The starting design is a 77-residue minibinder that lays its first strand alongside a strand of the target, the Streptomyces protein Sle1_019, while its first helix rests against a target loop.

Target sequence: MKELVQFLRERLDDDERRARAATPGPWRQSGIGDYGWTVSFSRPGSGVEAEDSDQGRADADFIAAHDPTRALDEIDAKRRMVNRITYHADLMGWDEVHGDLLRSLASVYSEHPDYQKVWRS

Starting binder sequence: PLLSEKQALDKALKLGKKAVKKHRKNGAGVRYFILRQPDPETNLMSVTVTVIGKDKKGKQVILEEVTYIADLNLPNN

The predicted pose of the binder on its target:
């Protein structure tokens, strides 16, 4: 369990560094522009346009919804979950539920080279 | 001198679409994205046009054109 918790914290630190390096949120889908569906970043003049099609609109909506502000909030929520799981387990003793919850959180990182196959359910 | 934003985008889209079309009998299914961001090396706004298509064997083809426009939000120092 110590290795799994350490792995999770390292992945969340990496995710945070990536989110903080991007143009800060909020990002917003700003409707149709001259060349397609617009995602405006927080910095004026910067952003993404996706082609003028139903697929372009869907892509723009998805990009705007998954901006660095949202990413940082999700990282913080996952950190709180890891901290609560480990606190309860340290107090009451480690059980199957603590392990299952941590493995579930780690599953999104299964392609990372430090991911251990024994963590799969 | 730098192209206007519209001239740069029209040129980049035209070139990207032409390049992808060269790999296919028709242009059906061509997709594209335009990314505008500050370029730290030039202190200009970079405009990246990415055009995505498939060749006649169905292999994905991605072509990018980068151009630079004046960034009216950058300091003049």
């Amino acid at each position: 369990m110590k290795e799994l918790v350490q792995f999770l914290r390292e992945r969340l630190d990496d995710d945070e560094r990536r989110a903080r390096a991007a143009t800060p949120g909020p990002w917003r889908q700003s409707g149709i522009g001259d060349y397609g569906w617009t995602v405006s970043f927080s910095r004026p003049g910067s952003g993404v346009e996706a082609e003028d099609s139903d697929q372009g609109r869907a892509d723009a909506d998805f990009i705007a919804a998954h901006d660095p502000t949202r990413a940082l909030d999700e990282i913080d929520a996952k950190r709180r979950m890891v901290n609560r799981i480990t606190y309860h387990a340290d107090l009451m003793g480690w059980d199957e539920v603590h392990g299952d919850l941590l493995r579930s959180l780690a599953s999104v990182y299964s392609e990372h080279p430090d991911y251990q196959k024994v963590w799969r359910s | 001198p730098l192209l206007s934003e519209k001239q740069a985008l029209d040129k980049a889209l035209k070139l990207g679409k032409k390049a992808v079309k060269k790999h296919r009998k028709n242009g059906a299914g061509v997709r594209y994205f335009i990314l505008r961001q500050p370029d730290p090396e030039t202190n200009l706004m970079s405009v990246t046009v990415t055009v995505i298509g498939k060749d006649k064997k169905g292999k994905q083809v991605i072509l990018e054109e980068v151009t630079y426009i004046a960034d009216l939000n950058l300091p003049n120092n």

All structures and changes in binding described here are computed estimates, and none has been tested by experiment.

Backbone hydrogen bonds pair the binder's Tyr32, Ile34 and Arg36 with the target's Glu51, Glu49 and Gly47, respectively. Salt bridges join binder Arg31 to target Glu51 and Asp59, binder Arg36 to target Glu49, and binder Asp71 to target Arg43. Phe33 of the binder lies against target Ala50 and Asp59, and the binder's helix gathers Leu9, Asp10 and Leu13 around target Tyr35. Each trial mutates the parent, meaning the best design so far, and all mutations are in the binder.

The first trial, N73S, shortens a loop asparagine that rests on target Pro44 and hydrogen-bonds to its backbone. Predicted affinity is essentially unchanged, and the parent is kept. The serine bonds to target Arg43 instead, so one polar contact may simply compensate for another.

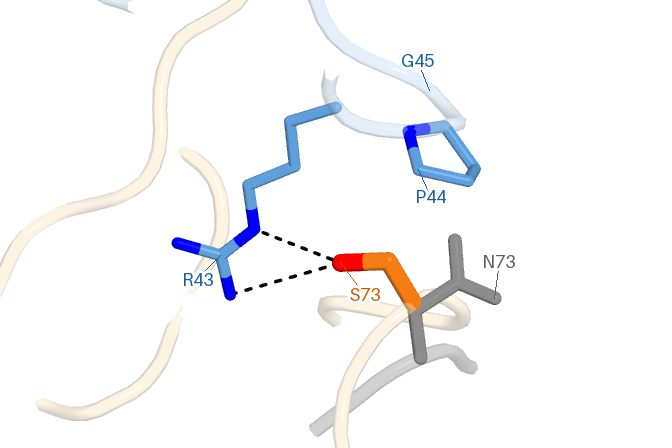
N73S beside target Arg43, Pro44 and Gly45, with the old side chain in gray, the new one in orange and target residues in blue. Throughout, dashed lines are the polar contacts of just the one model drawn; a bond that most other predictions lack is treated as absent in the text.

The next trial combines V20A, R31S and N73S. Binder Val20 has no steady target contact, whereas Arg31 pairs with target Glu51 and Asp59 and Asn73 meets target Pro44. The variant is inferior by the score. It has no reliable modelled placement, so contacts cannot show which mutation is responsible.

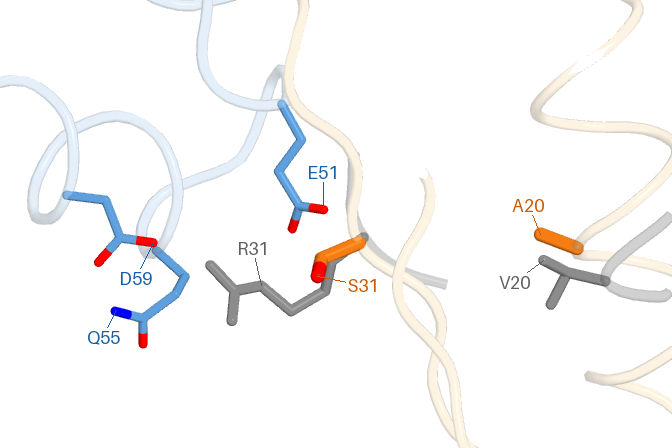
R31S and V20A near target Glu51, Gln55 and Asp59.

L13S, I34W and R36H replace two residues that lean on target Tyr35 and the arginine that pairs with target Glu49. Predicted affinity falls sharply, and no dependable binding mode emerges. Lost nonpolar surface, crowding by tryptophan and a missing salt bridge could each contribute.

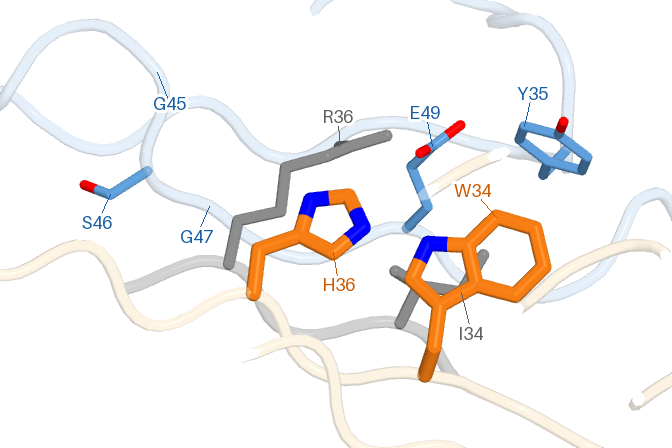
I34W and R36H, overlaid on the parent's pose, with target Tyr35, Gly47 and Glu49.

In the trial of L9I, L13F and R31L, both leucines on target Tyr35 change shape, and the partner of target Glu51 and Asp59 loses its charge. By the score the result is far inferior. Its position on the target is uncertain, but hydrophobicity alone may not be enough to fit around the tyrosine.

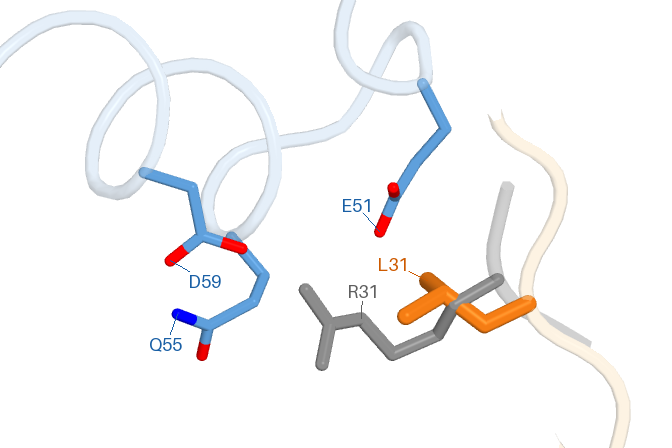
R31L, set on the parent's pose, near target Glu51, Gln55 and Asp59.

E5K, Y32W and Q60D follow. Of the three original residues only Tyr32 steadily engages the target, lying on Glu51 and hydrogen-bonding to the backbone of Tyr35. Predicted affinity falls, and the complex is poorly defined. The larger indole may fit badly, although the two charge changes cannot be excluded as causes.

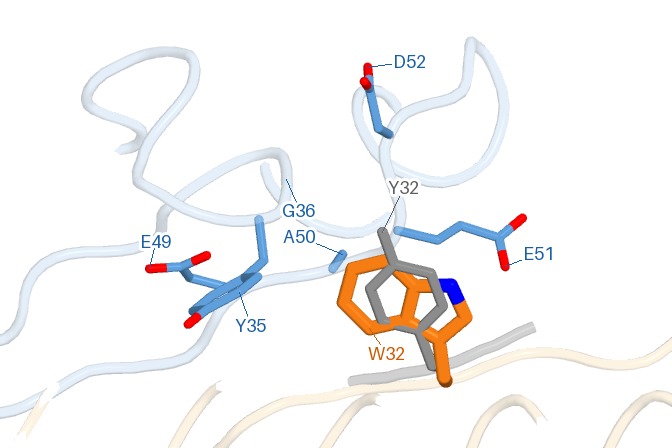
Y32W among target Tyr35, Glu49, Glu51 and Asp52.

L9F, I34T and L74K alter two side chains in contact with target Tyr35 and a loop leucine that grazes target Arg43. This combination scores as far inferior and yields no trustworthy pose. One possibility is that a bulkier residue at position 9 and a more polar one at 34 disturb the surface that receives the tyrosine.

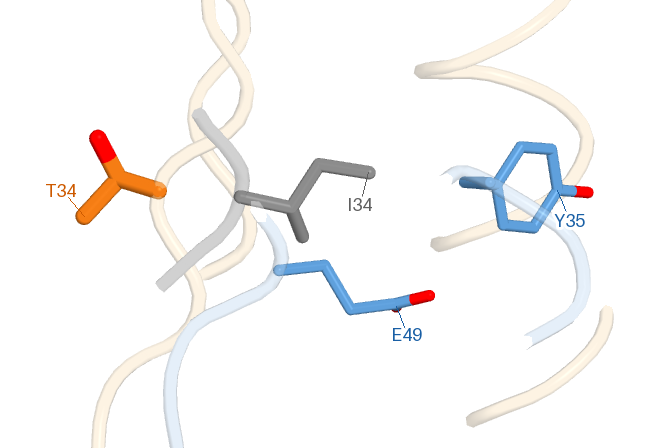
I34T, superimposed on the parent's pose, with target Tyr35 and Glu49.

H23Y, R31S and A70V change two residues without steady target contacts, along with the arginine that bridges to target Glu51 and Asp59. Predicted affinity rises greatly, and all three mutations pass into the new parent. Ser31 only brushes target Glu51, which now forms a salt bridge with Arg24 from the binder's helix. Binder Phe33 gains contact with target Val48, and binder Arg36 bonds to the backbone of target Gly45. In exchange, binder Tyr32 loses its hydrogen bonds to the backbones of target Tyr35 and Glu51, and binder Asp10 no longer packs against that tyrosine. The small serine may let the interface resettle, or the other mutations may adjust the binder's fold; the trial does not separate these effects.

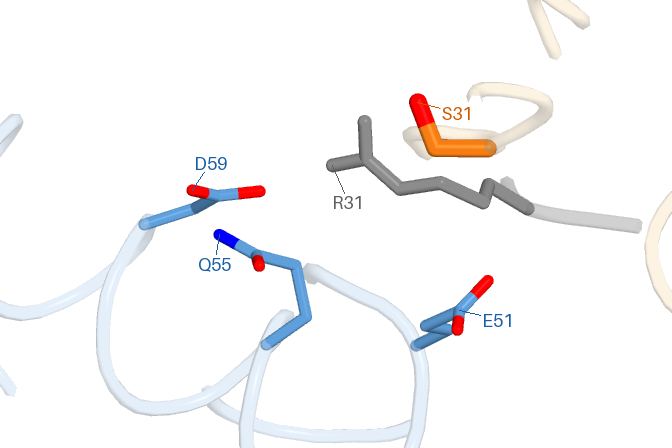
R31S with target Glu51, Gln55 and Asp59.

On this parent, L35N places an amide where a strand leucine lightly touches target Phe41, Gly47 and Val48. The mutant is far inferior by the score and cannot be placed with confidence. The leucine probably matters more than its light contacts suggest, perhaps by shielding a nonpolar patch from water.

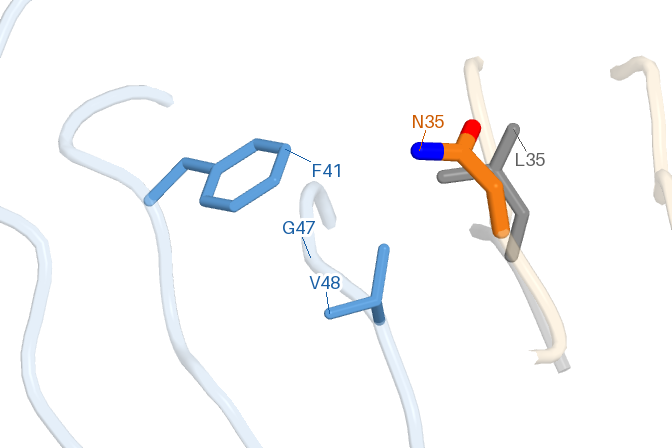
L35N facing target Phe41, Gly47 and Val48.

L35E puts a carboxylate in place of the same leucine, next to target Phe41 and Val48. There is a steep fall in predicted affinity, again without a settled pose. Both results fit the cost of burying a polar group, although an effect on the binder's own fold is also possible.

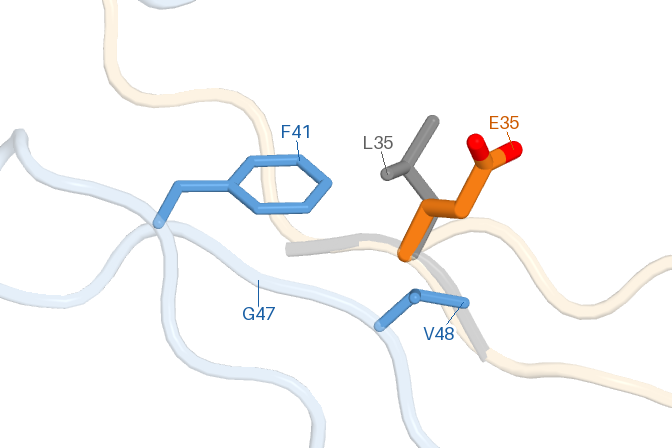
L35E, mapped onto the parent's pose, beside target Phe41, Gly47 and Val48.

Farther along the strand, P38I replaces a proline that in this parent rests on target Gly45 and Ser46. The two designs are about level by the score, so proline stays. Isoleucine keeps the contact with target Gly45, while binder Arg36 trades a backbone hydrogen bond to target Ser46 for packing against it. The proline ring therefore seems dispensable.

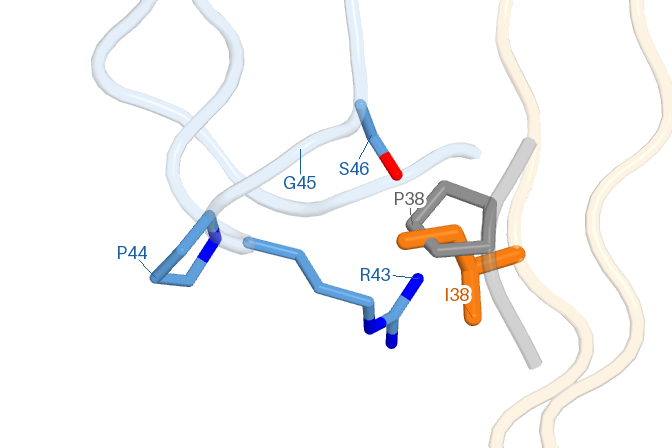
P38I along the target loop from Arg43 to Ser46.

Y32N removes the aromatic ring that lies against target Glu51. Predicted affinity falls by a wide margin. No clear arrangement is obtained, but a short amide plausibly cannot supply the same packing surface, and asparagine is also less suited to a strand.

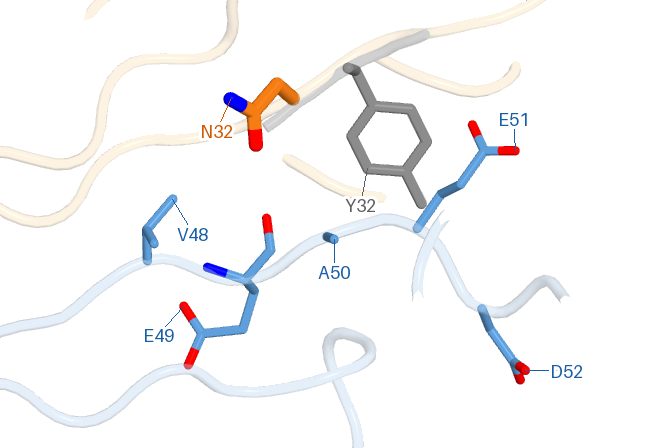
Y32N, overlaid on the parent's pose, near target Glu49, Ala50 and Glu51.

F33I, I34S and L35Y change consecutive strand residues. The phenylalanine covers target Val48, Ala50 and Asp59, the isoleucine pairs through its backbone with target Glu49, and the leucine skims target Phe41. The score rates this variant far inferior, and its docking is unresolved. Changing both faces of the strand at once may undermine its pairing with the target.

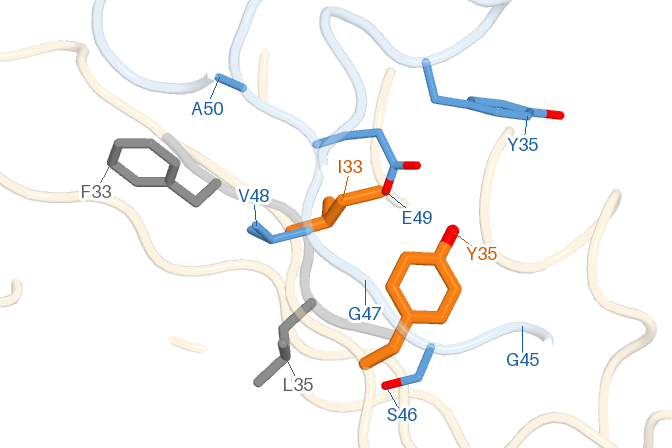
F33I and L35Y, set on the parent's pose, with target Gly47, Val48 and Ala50.

L9K, F33S and I34V act on the leucine beside target Tyr35, the phenylalanine over target Val48, Ala50 and Asp59, and the isoleucine opposite target Glu49. A large fall in predicted affinity results. Lys9 stays on target Tyr35 and adds a salt bridge to target Asp34, and Val34 preserves the backbone pairing while touching the same tyrosine. Ser33, however, retains none of the ring's contacts, and binder Asp10 loses its hydrogen bond to target Tyr35. The missing aromatic packing may outweigh the gains, though F33S is not tested alone.

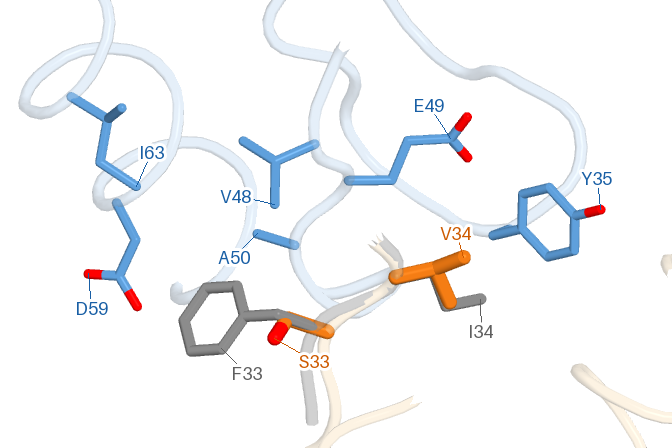
I34V and F33S with target Tyr35, Val48, Glu49, Ala50 and Asp59.

With Y32L, an aliphatic side chain replaces the ring on target Glu51. The design is far inferior by the score, with no convincing bound position. Since neither leucine nor asparagine substitutes for tyrosine, its particular shape or its hydroxyl probably matters more than general hydrophobicity.

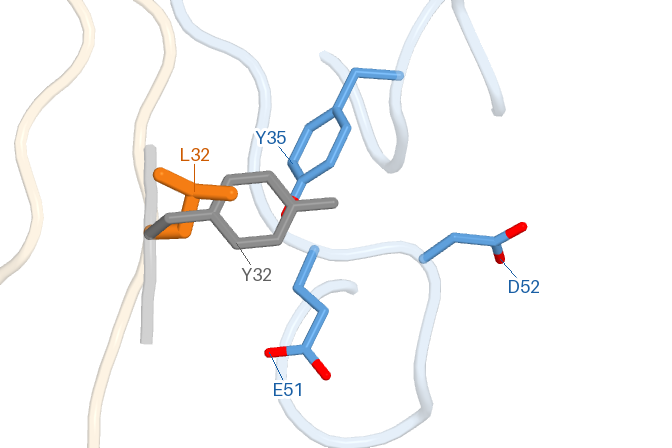
Y32L near target Tyr35, Glu51 and Asp52.

I34Y, L35M and R36N affect the isoleucine paired with target Glu49, the leucine near target Phe41, and the arginine that reaches both the Glu49 carboxylate and the Gly45 backbone of the target. Predicted affinity falls heavily, leaving the pose in doubt. Asparagine cannot form the salt bridge, and the neighbouring substitutions may add packing problems.

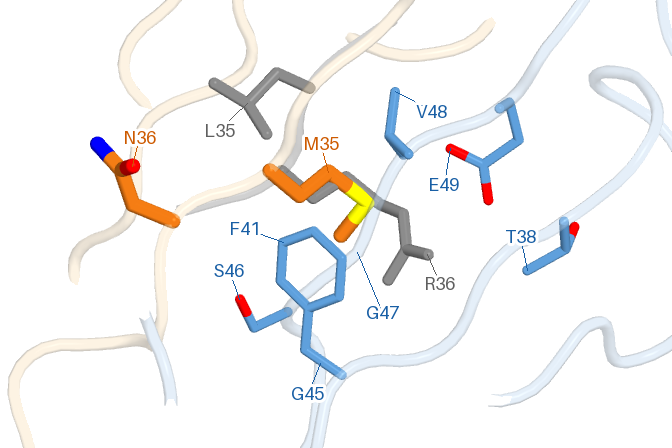
R36N and L35M, superimposed on the parent's pose, with target Phe41, Gly45 and Glu49.

L9A, L35S and R36K trim the leucines near target Tyr35 and Phe41 and exchange the arginine at target Glu49 for another cation. This variant ranks as far inferior by the score and lacks a well-defined interface. Lysine may not reproduce arginine's hydrogen bonding, but a polar residue at binder position 35 could account for the result by itself.

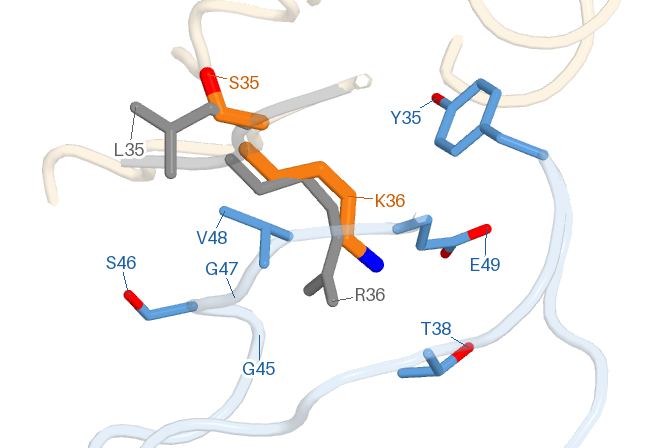
R36K and L35S beside target Gly45, Gly47, Val48 and Glu49.

V20A shortens a helix valine that makes only glancing contact with target Glu51. The variant is superior by the score and becomes the parent. Alanine has no steady target contact, so direct interactions do not explain the gain; a smaller residue may let the helix settle better against the binder's strands. The same mutation was part of an inferior design with R31S and N73S, which suggests that the accompanying residues matter.

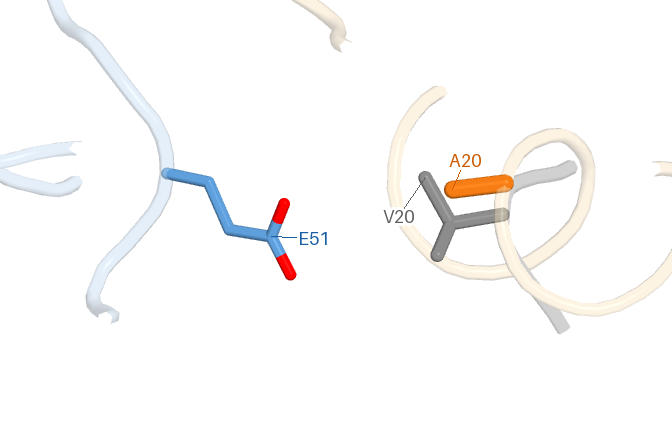
V20A near target Glu51.

This last variant, carrying V20A, H23Y, R31S and A70V, is the best overall. Its interface is confidently modelled, and its predicted affinity is far above that of the starting design.

Final binder sequence: PLLSEKQALDKALKLGKKAAKKYRKNGAGVSYFILRQPDPETNLMSVTVTVIGKDKKGKQVILEEVTYIVDLNLPNN

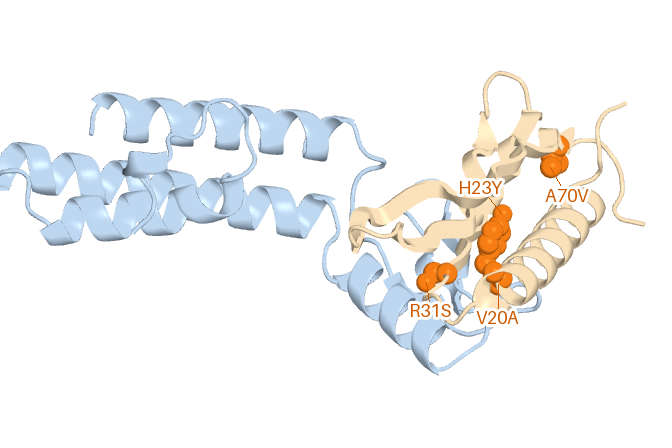
The final complex, with the target in pale blue, the binder in pale orange and side chains that differ from the start as orange spheres.

Against this target, the predictions favor a binder strand that pairs with the backbone of target Gly47 and Glu49 and presents a specific run of side chains. Binder position 32 prefers tyrosine against target Glu51, and position 35 prefers nonpolar leucine, which in the final model sits against target Phe41; single mutations support both preferences. Contacts and combined mutations argue less directly for an aromatic ring at 33 over target Val48, Ala50 and Asp59, a branched hydrophobic residue at 34, and arginine at 36 to engage target Glu49 and Gly45. On the binder's helix, Leu9, Asp10 and Leu13 hold target Tyr35, and Arg24 supplies a positive charge for target Glu51.

The favored binder has small residues at 20 and 31, together with Tyr23 and Val70, and positions 38 and 73 each tolerate the one substitution tried. The predictions disfavor polar residues at binder position 35, removal of the ring at 32, and simultaneous changes to the central strand and the leucines that meet target Tyr35.